# Fitting a minibinder to a haloacid dehalogenase superfamily protein

A tryptophan, the largest of the amino acids, sits in one of this target's helices, with a lysine beside it and a leucine a turn away. The target is a haloacid dehalogenase superfamily protein from Bacillales, possibly a single domain of it, and the binder is a 66-residue miniprotein. Every structure and every change in binding described here comes from computation, not from experiment.

Target sequence: MNVLWDFDGTIFDTYPSLVEGFVKVSQKDLDRIEVLKWLKLDSKTAFKHYGISEDQRGEFEKFHNHYSKQSSRPFDYIGDALASVDQNIIVTHRDKESTKYLLDQFHLAKYFKEIVSVEEDGFTRKPHVSSYEYVLKTHSIDLVVGDRELDLIPARQLKIKTVAFQNPNIEADFHIESYEDFIPTVLNQL

Starting binder: QSSSREQEEQEDDLVEWMKDVLELNEPGRPEVMKEVAEQLQNVFGMTPAEVMAIVARAREEMRAEQ

Backbone model:
């Protein structure tokens, strides 16, 4: 069993840090729920929607990177889920250095065969299939886990089974709210 | 107090996002467009007609930018 994972909002609970960093950089009293909606859609689009300048983007990225390294934690039971399968691969819009740092802080890096940073590795952003097609050239993938529809769209195109994590409103083959359900709800039903 | 200006700004920015989606997922992938449309319905509470209006605006603006 080989699984492809998104990182933010799937392995690590990084959206609270991302939302707070976004609100702080904007220096406006923004609705955090609306900010989260835009950030989950696409961060570039969120910046444009709220009028965050290129100078503020640099400050945001520094603050987010620093704050998430200090405060972001993996979701409960993710280690058990990662240990329950043969290989794990990450495909993320996050940079590799930050991704690896967070994994190392919680001794999770050992579970991953490869980390693909979509733009850093020269691929088109999800939902474009290019990063997933790259992974499939050297690995077989049986399952894709993500929290956003953009993570699951390319998997469906490639006829790979999908898991939506903490997002009951998107279409997926399986929906889980906690990784304690990964084995009984997903793996045992494959 | 909701503002029609705020809704127009939201729609304008969603149109720009949709243009990125359409550019990357050209017409051979109707299943991608279905799932993207469902994302707008589920996340932003849009009706199917509102989603189609976003798509139509995006396509028209892309043609005008040629």
């Amino acid at each position: 069993m080989n699984v492809l994972w998104d990182f933010d909002g799937t392995i690590f609970d990084t959206y609270p840090s991302l939302v707070e960093g976004f609100v702080k950089v904007s220096q406006k009293d923004l609705d955090r729920i609306e900010v989260l909606k835009w950030l989950k859609l696409d961060s570039k689009t969120a910046f444009k929607h709220y009028g965050i300048s290129e100078d503020q983007r640099g400050e945001f990225e520094k603050f987010h990177n620093h704050y998430s390294k200090q405060s972001s934690r993996p979701f409960d039971y993710i280690g058990d889920a990662l240990a329950s399968v043969d290989q794990n691969i990450i495909v993320t819009h996050r940079d590799k250095e930050s991704t690896k740092y967070l994994l190392d802080q919680f001794h999770l890096a050992k579970y991953f065969k490869e980390i693909v940073s979509v733009e850093e590795d020269g691929f088109t952003r999800k939902p474009h299939v290019s990063s997933y097609e790259y992974v499939l050239k050297t690995h077989s993938i049986d399952l894709v886990v993500g929290d956003r529809e953009l993570d699951l769209i390319p998997a469906r195109q490639l006829k790979i089974k999908t898991v939506a994590f903490q997002n009951p409103n998107i279409e997926a083959d399986f929906h889980i709210e906690s990784y304690e359900d990964f084995i009984p709800t997903v793996l045992n039903q494959l | 107090q909701s503002s029609s200006r705020e809704q127009e700004e939201q729609e304008d920015d969603l149109v720009e996002w949709m243009k990125d989606v359409l550019e990357l997922n050209e017409p051979g992938r109707p299943e991608v467009m279905k799932e993207v449309a469902e994302q707008l319905q589920n996340v932003f509470g849009m009706t199917p007609a509102e989603v189609m209006a976003i798509v139509a605006r995006a396509r028209e603006e892309m043609r005008a930018e040629q």

Each step mutates the best binder so far, called the parent, and is judged against it. The starting design is the first parent, and it has no reliably predicted position on the target.

## The binder's two helices

Would Leu14Ala strengthen the binder's grip on the target?

No, it is predicted to weaken the grip, and the parent stays. The mutation trims a hydrophobic side chain in the binder's first helix to a methyl group. That could cost packing within the binder or against the target, but neither design docks reliably enough for contacts to tell us.

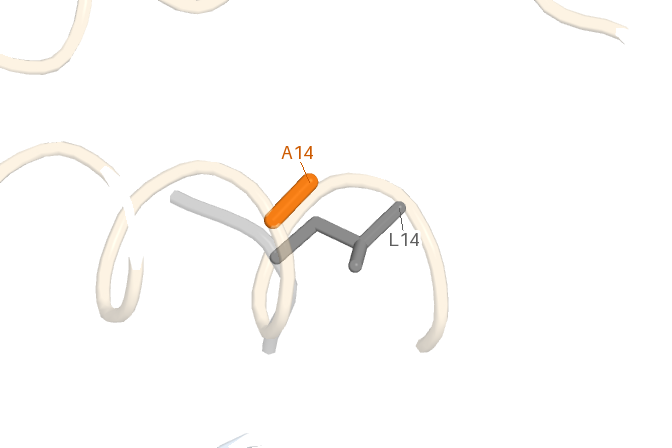
Leu14Ala, with no target residue near enough to draw; in all close-ups the old side chain is gray, the new one orange and target residues blue. The close-ups each come from a single predicted structure, whose polar contacts are dashed; a bond that most other predictions lack is treated as absent in the text.

Is binding lost with Val43Gln?

No, predicted binding is roughly preserved, and the mutation is not kept. A small, branched hydrophobe in the second helix becomes a longer polar amide. With the binder's placement uncertain both before and after, the tie says little about what this position prefers.

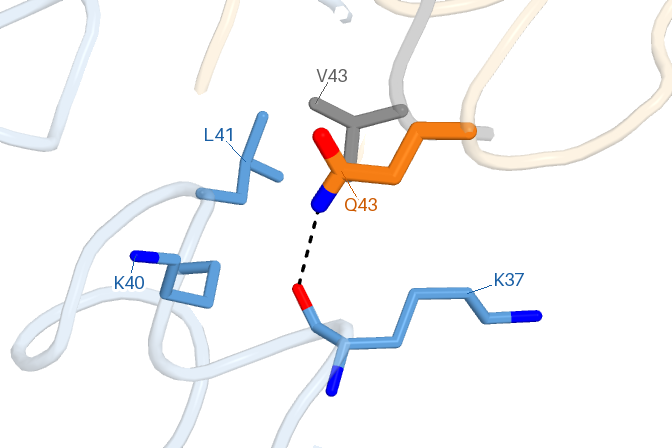
Val43Gln with the target's Lys37, Lys40 and Leu41.

Is there any binding penalty from Glu16Arg?

Essentially none is predicted, and no bonus either, so the parent is unchanged. This reverses a charge on the first helix, yet the binder still finds no definite way to sit on the target.

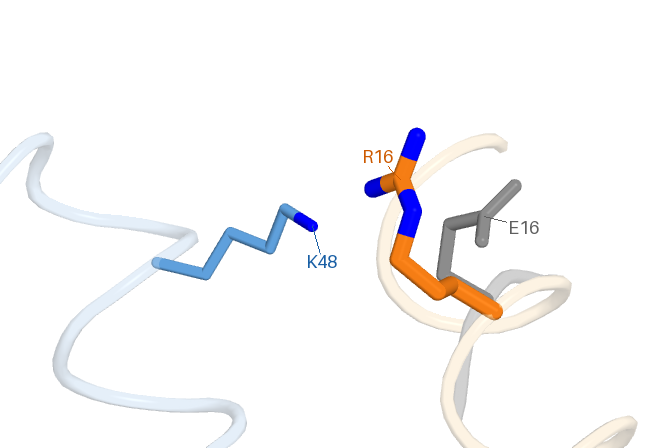
Glu16Arg with the target's Lys48.

After Glu35Asp, how well does the binder bind?

About as well as before, by prediction, and this mutation is also set aside. The side chain, on the second helix, keeps its negative charge and loses a methylene group. There are still no dependable contacts to compare.

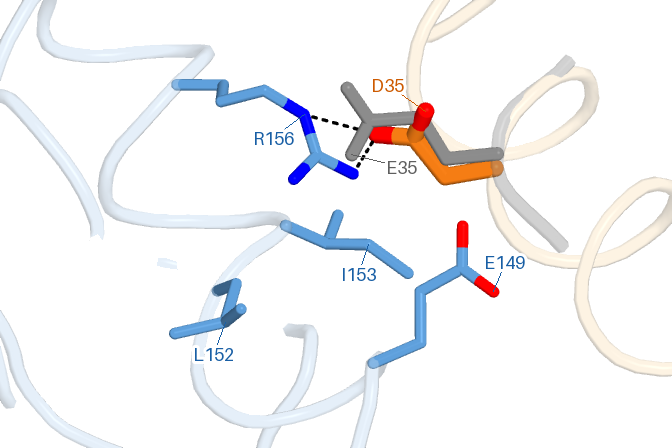
Glu35Asp with the target's Glu149, Leu152, Ile153 and Arg156.

## Around the target's Trp38 and Ile153

Would Val32Tyr/Phe44Trp tighten the binder's hold?

Yes, it strengthens predicted binding, and the double mutant becomes the parent. The binder now has a well-defined pose, with both new side chains of its second helix on the target. Tyr32 rests against the target's Pro127 and Ile153, while Trp44 lies against the target's Lys37, Trp38 and Leu41.

Aromatic rings suit such surfaces, since they can cover a proline ring, aliphatic side chains or the hydrocarbon stem of a lysine. Because the mutations arrive together, this step cannot divide the credit between them.

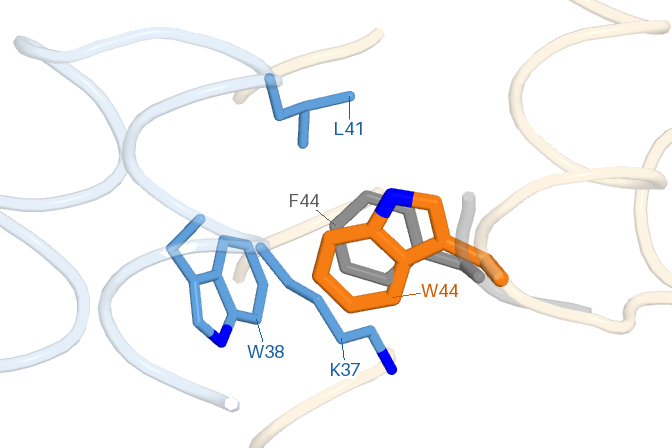
Phe44Trp with the target's Lys37, Trp38 and Leu41.

Does Asp13Ser cost any binding?

No, the prediction is a gain, and Ser13 is carried forward. Like the aspartate before it, this first-helix serine touches the target's Trp38 and His49 and hydrogen-bonds to the histidine. The contacts therefore do not explain the improvement. One possibility is that a neutral hydroxyl is easier than a carboxylate to draw out of water beside a tryptophan ring.

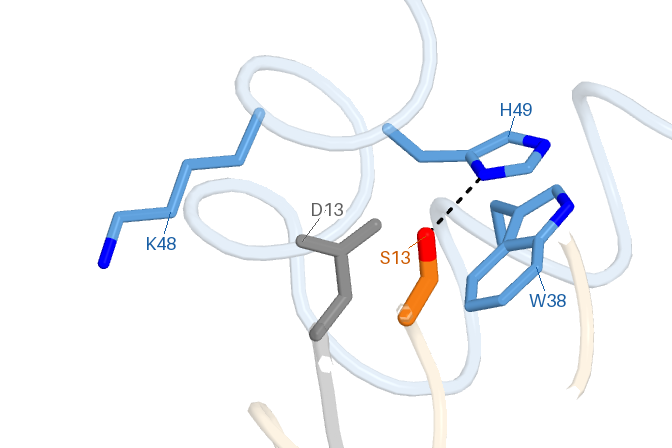
Asp13Ser with the target's Trp38, Lys48 and His49.

Does Ser13Asp/Glu38Gln carry a binding penalty?

Yes, a penalty is predicted, and the parent stands. The restored Asp13 makes the same contacts with the target's Trp38 and His49 as serine does. On the second helix, the binder's Glu38 only grazes the target's Asn169, and Gln38 only grazes the target's Glu149. Undoing the previous gain could account for the decline, so the glutamine's own effect is unknown.

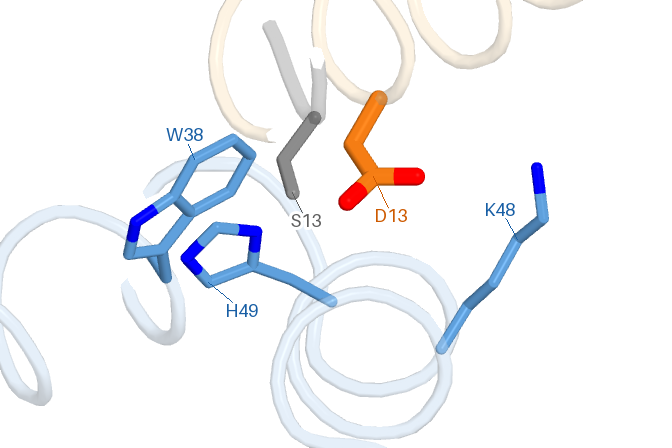
Ser13Asp with the target's Trp38, Lys48 and His49.

How well does the binder bind with Gln10Met/Glu35Ala?

Probably better than before, and both mutations join the parent. In the first helix, Met10 takes over the glutamine's contact with the target's Trp38, offering the ring a flexible, nonpolar partner. In the second, Glu35 merely brushes the target's Glu149, whereas Ala35 settles against the target's Ile153.

A better hydrophobic match at the tryptophan could help, as could replacing an acid near another acid with a methyl group. Either or both may be responsible.

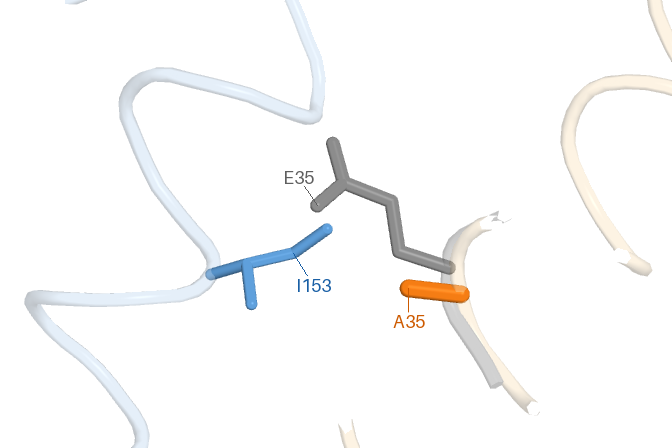
Glu35Ala with the target's Ile153, the two designs superimposed.

Would Arg29Trp/Trp44Tyr improve the grip?

No, the predicted grip is far weaker, and the pair is discarded. The variant no longer has a trustworthy pose. In the parent, Arg29, in the loop between the binder's helices, only skims the target's His128, Val129 and Gln157, while Trp44 covers the target's Lys37, Trp38 and Leu41. Tyrosine's hydroxyl may suit that patch poorly, or a bulky tryptophan may upset the loop. The two effects cannot be separated here.

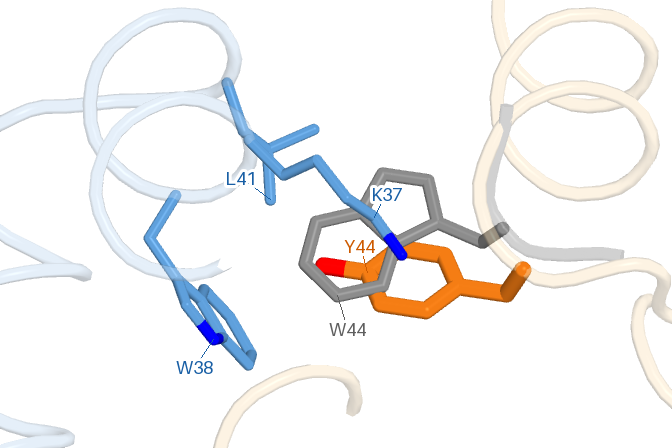
Trp44Tyr with the target's Lys37, Trp38 and Leu41, the two designs superimposed.

## The target's Pro127, Glu133 and Leu41

Is binding lost with Leu24Glu/Gln39Ile?

No, binding is predicted to improve, and this becomes the parent. Position 24 of the binder's first helix stays marginal, trading a glancing contact with the target's Pro127 for one with Thr124. The visible change is in the second helix, where Gln39 hardly reaches the target's Leu41 but Ile39 fits against its Pro127 and Leu150.

Nearby binder residues engage too. Ala35 now meets Pro127, and Glu38 rests on Ile153 and forms a salt bridge with the target's Arg156. A hydrophobic isoleucine may seat this stretch of helix more snugly, although Glu24 could also contribute.

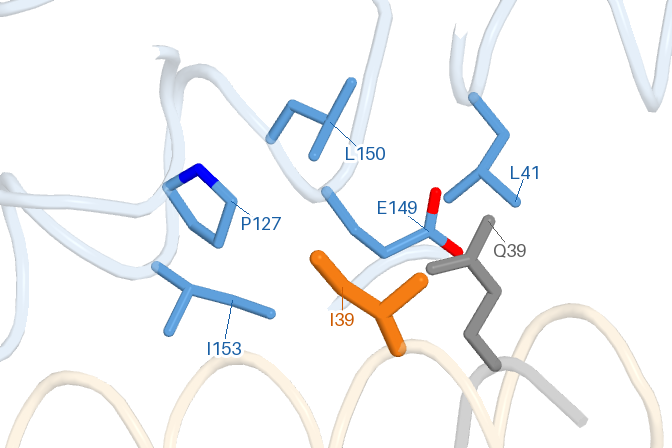
Gln39Ile with the target's Leu41, Pro127, Glu149, Leu150 and Ile153.

Is there a binding penalty for Arg29Tyr/Trp44Asp?

Yes, a large one is predicted, and neither mutation is kept. The binder again loses its defined placement. In this parent, Arg29 lies against the target's His128 and forms a salt bridge with its Glu133, which tyrosine cannot reproduce. Aspartate, meanwhile, puts a short, charged group where Trp44 covers the target's Lys37, Trp38 and Leu41. Either change could be damaging.

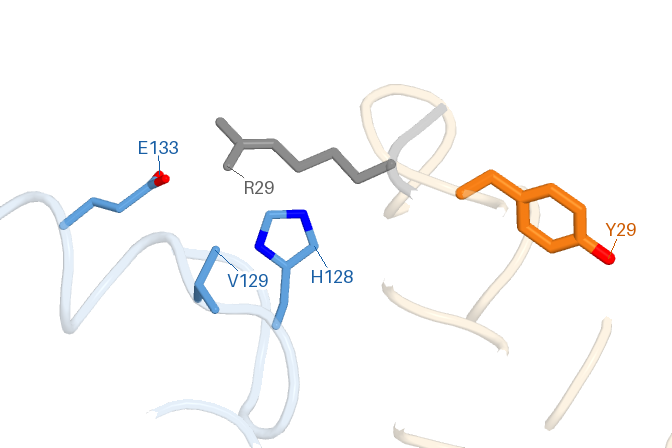
Arg29Tyr with the target's His128, Val129 and Glu133, the two designs superimposed.

After Trp44Phe, how well does the binder bind?

Better than before, according to the prediction, so phenylalanine returns to position 44 in the new parent. It touches the same target residues, Lys37, Trp38 and Leu41, and the binder's Ile39 adds a contact with the target's Ile153. The smaller, wholly nonpolar ring may let the helix settle more comfortably.

This also suggests that Tyr32 mattered more than Trp44 when the two came in together, though the binder has changed elsewhere since then.

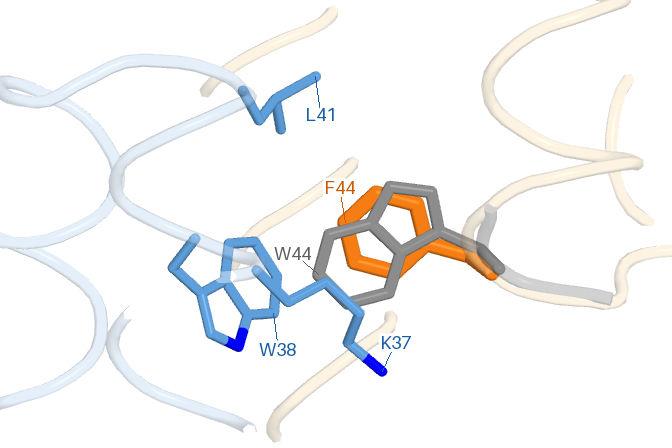
Trp44Phe with the target's Lys37, Trp38 and Leu41.

## Along the binder's second helix

Would Glu38Ser strengthen the binder's grip?

No, it greatly weakens predicted binding, and the parent is retained. The binder's Glu38 sits close to two target acids, Glu149 and Glu171, so removing its charge might seem helpful. But it also leans on Ile153 and pairs with Arg156, and serine replaces those interactions with only a hydrogen bond to Glu149.

The losses spread: the binder's Glu31 gives up its packing and backbone hydrogen bond with the target's Gln157, and Ile39 leaves Pro127. Glutamate's reach and salt bridge appear to be worth more than the nearby repulsion costs.

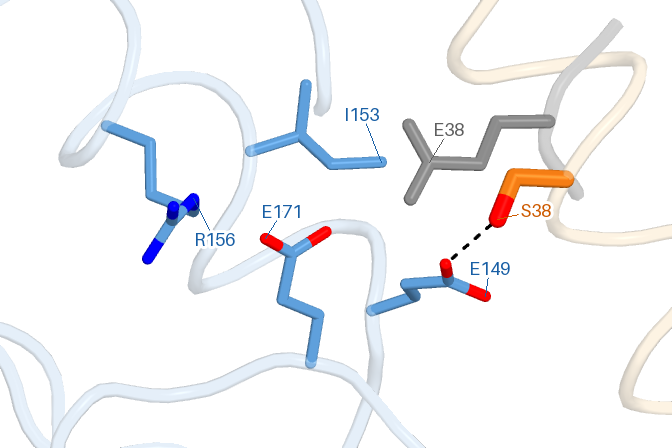
Glu38Ser with the target's Glu149, Ile153, Arg156 and Glu171.

Is binding lost with Phe44Asp?

Yes, predicted binding declines steeply, and the binder keeps Phe44. With aspartate there, no reliable pose remains. A carboxylate might look like a partner for the target's Lys37, but it cannot replace a ring's packing against that residue, Trp38 and Leu41. This single mutation also suggests that Asp44 would have been enough to sink the earlier Arg29Tyr/Trp44Asp pair.

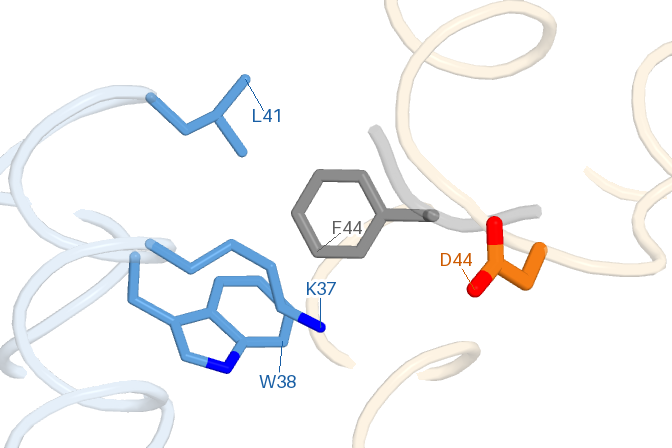
Phe44Asp with the target's Lys37, Trp38 and Leu41, the two designs superimposed.

Does Arg29Ser/Ala35Val bring any binding penalty?

Yes, the computed penalty is heavy, and the parent stays. Ser29 makes no lasting contact, so the salt bridge to the target's Glu133 is gone. Val35 touches the target's Pro127 and Ile153 just as alanine does, but the binder's Glu31 detaches from Gln157 and its Ile39 from Pro127. The branched valine may wedge the helix away, the loop may miss its tether, or both.

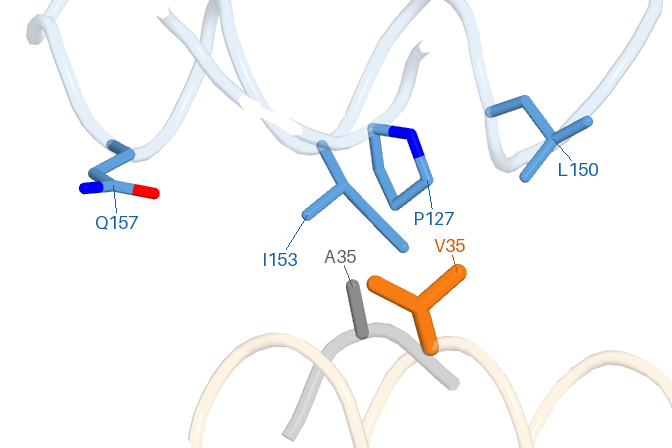
Ala35Val with the target's Pro127, Leu150, Ile153 and Gln157.

With Asn42Asp, how well does the binder bind?

Probably far less well than before, and the mutation is dropped. Locally it looks productive. The binder's Asn42 only brushes the target's Glu149, while its Asp42 presses against Glu149 and Ile170 and hydrogen-bonds to Asn167 and the Glu149 backbone. The binder's Glu38 also gains contact with Glu149, and its Asp20 moves clear of the like-charged Asp42 of the target.

However, the salt bridge from the binder's Arg29 to Glu133 and the backbone hydrogen bond from its Glu31 to Gln157 both disappear. The new contacts may pull the binder out of its favored position while crowding negative charge around Glu149.

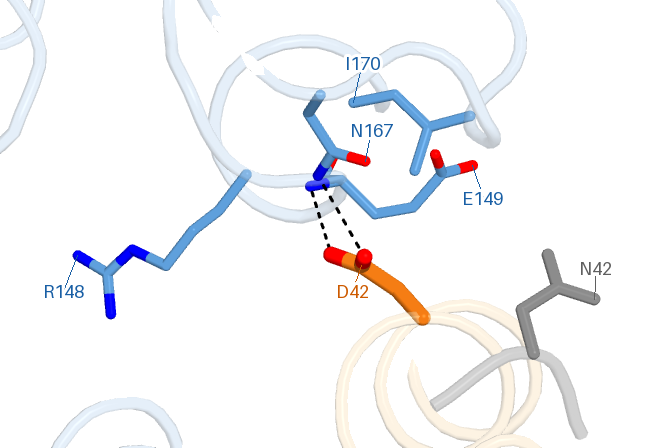
Asn42Asp with the target's Arg148, Glu149, Asn167 and Ile170.

Would Glu31Leu/Ile39Leu give a firmer grip?

No, the modelled grip is weaker, and the parent is unchanged. Leu31 preserves both the packing and the backbone hydrogen bond with the target's Gln157. Leu39 keeps the target's Leu150 and picks up Leu41, but loses Pro127 and Ile153. That shift suggests that shape matters at position 39 as well as hydrophobicity, although an effect of Leu31 cannot be excluded.

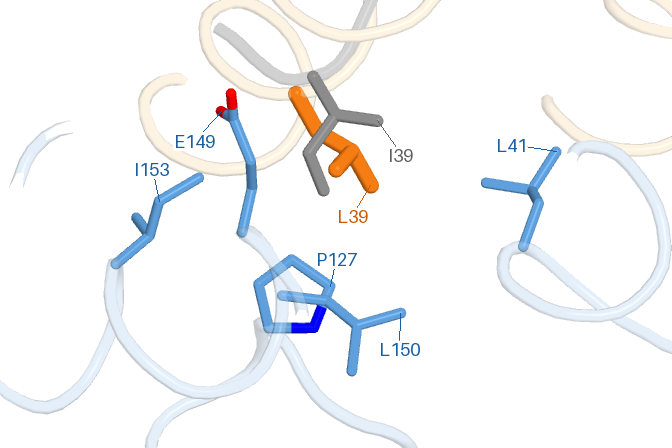
Ile39Leu with the target's Leu41, Pro127, Glu149, Leu150 and Ile153.

## The whole interface

The best design overall is the parent produced by Trp44Phe. It differs from the start by Gln10Met/Asp13Ser/Leu24Glu/Val32Tyr/Glu35Ala/Gln39Ile, has a confidently modelled interface, and is predicted to bind far better.

Final binder: QSSSREQEEMEDSLVEWMKDVLEENEPGRPEYMKAVAEILQNVFGMTPAEVMAIVARAREEMRAEQ

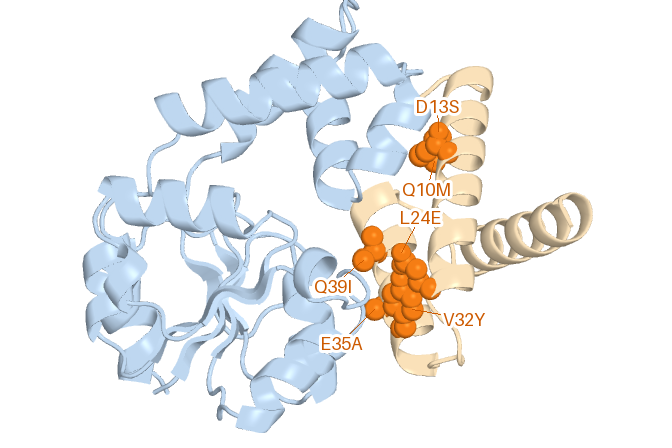
The final complex, with the target pale blue, the binder pale orange and side chains that differ from the start as orange spheres.

The predictions favor a binder that covers two largely hydrophobic patches. At the target's Lys37, Trp38 and Leu41, binder position 44 does best with phenylalanine, less well with tryptophan and very poorly with aspartate. The binder's Met10 and Leu14 also lie against Trp38, and its Trp17 covers the target's Leu41, Asp42 and Thr45. Position 13 favors neutral serine over aspartate as a partner for the target's His49.

At the target's Pro127, Leu150 and Ile153, the favored binder has an aromatic Tyr32, a small Ala35 and a branched Ile39, though each was introduced alongside another mutation. Polar links complete the interface: the binder's Glu38 pairs with Arg156, its Arg29 with Glu133 and its Asp20 with Lys44, while its Glu31 makes a backbone hydrogen bond to Gln157.

The predictions argue against aspartate at binder positions 13, 42 and 44, and against shortening Glu38 to serine. More tentatively, since these changes were only tried in pairs, they favor keeping Arg29 and avoiding valine at 35, leucine at 39 and tyrosine at 44.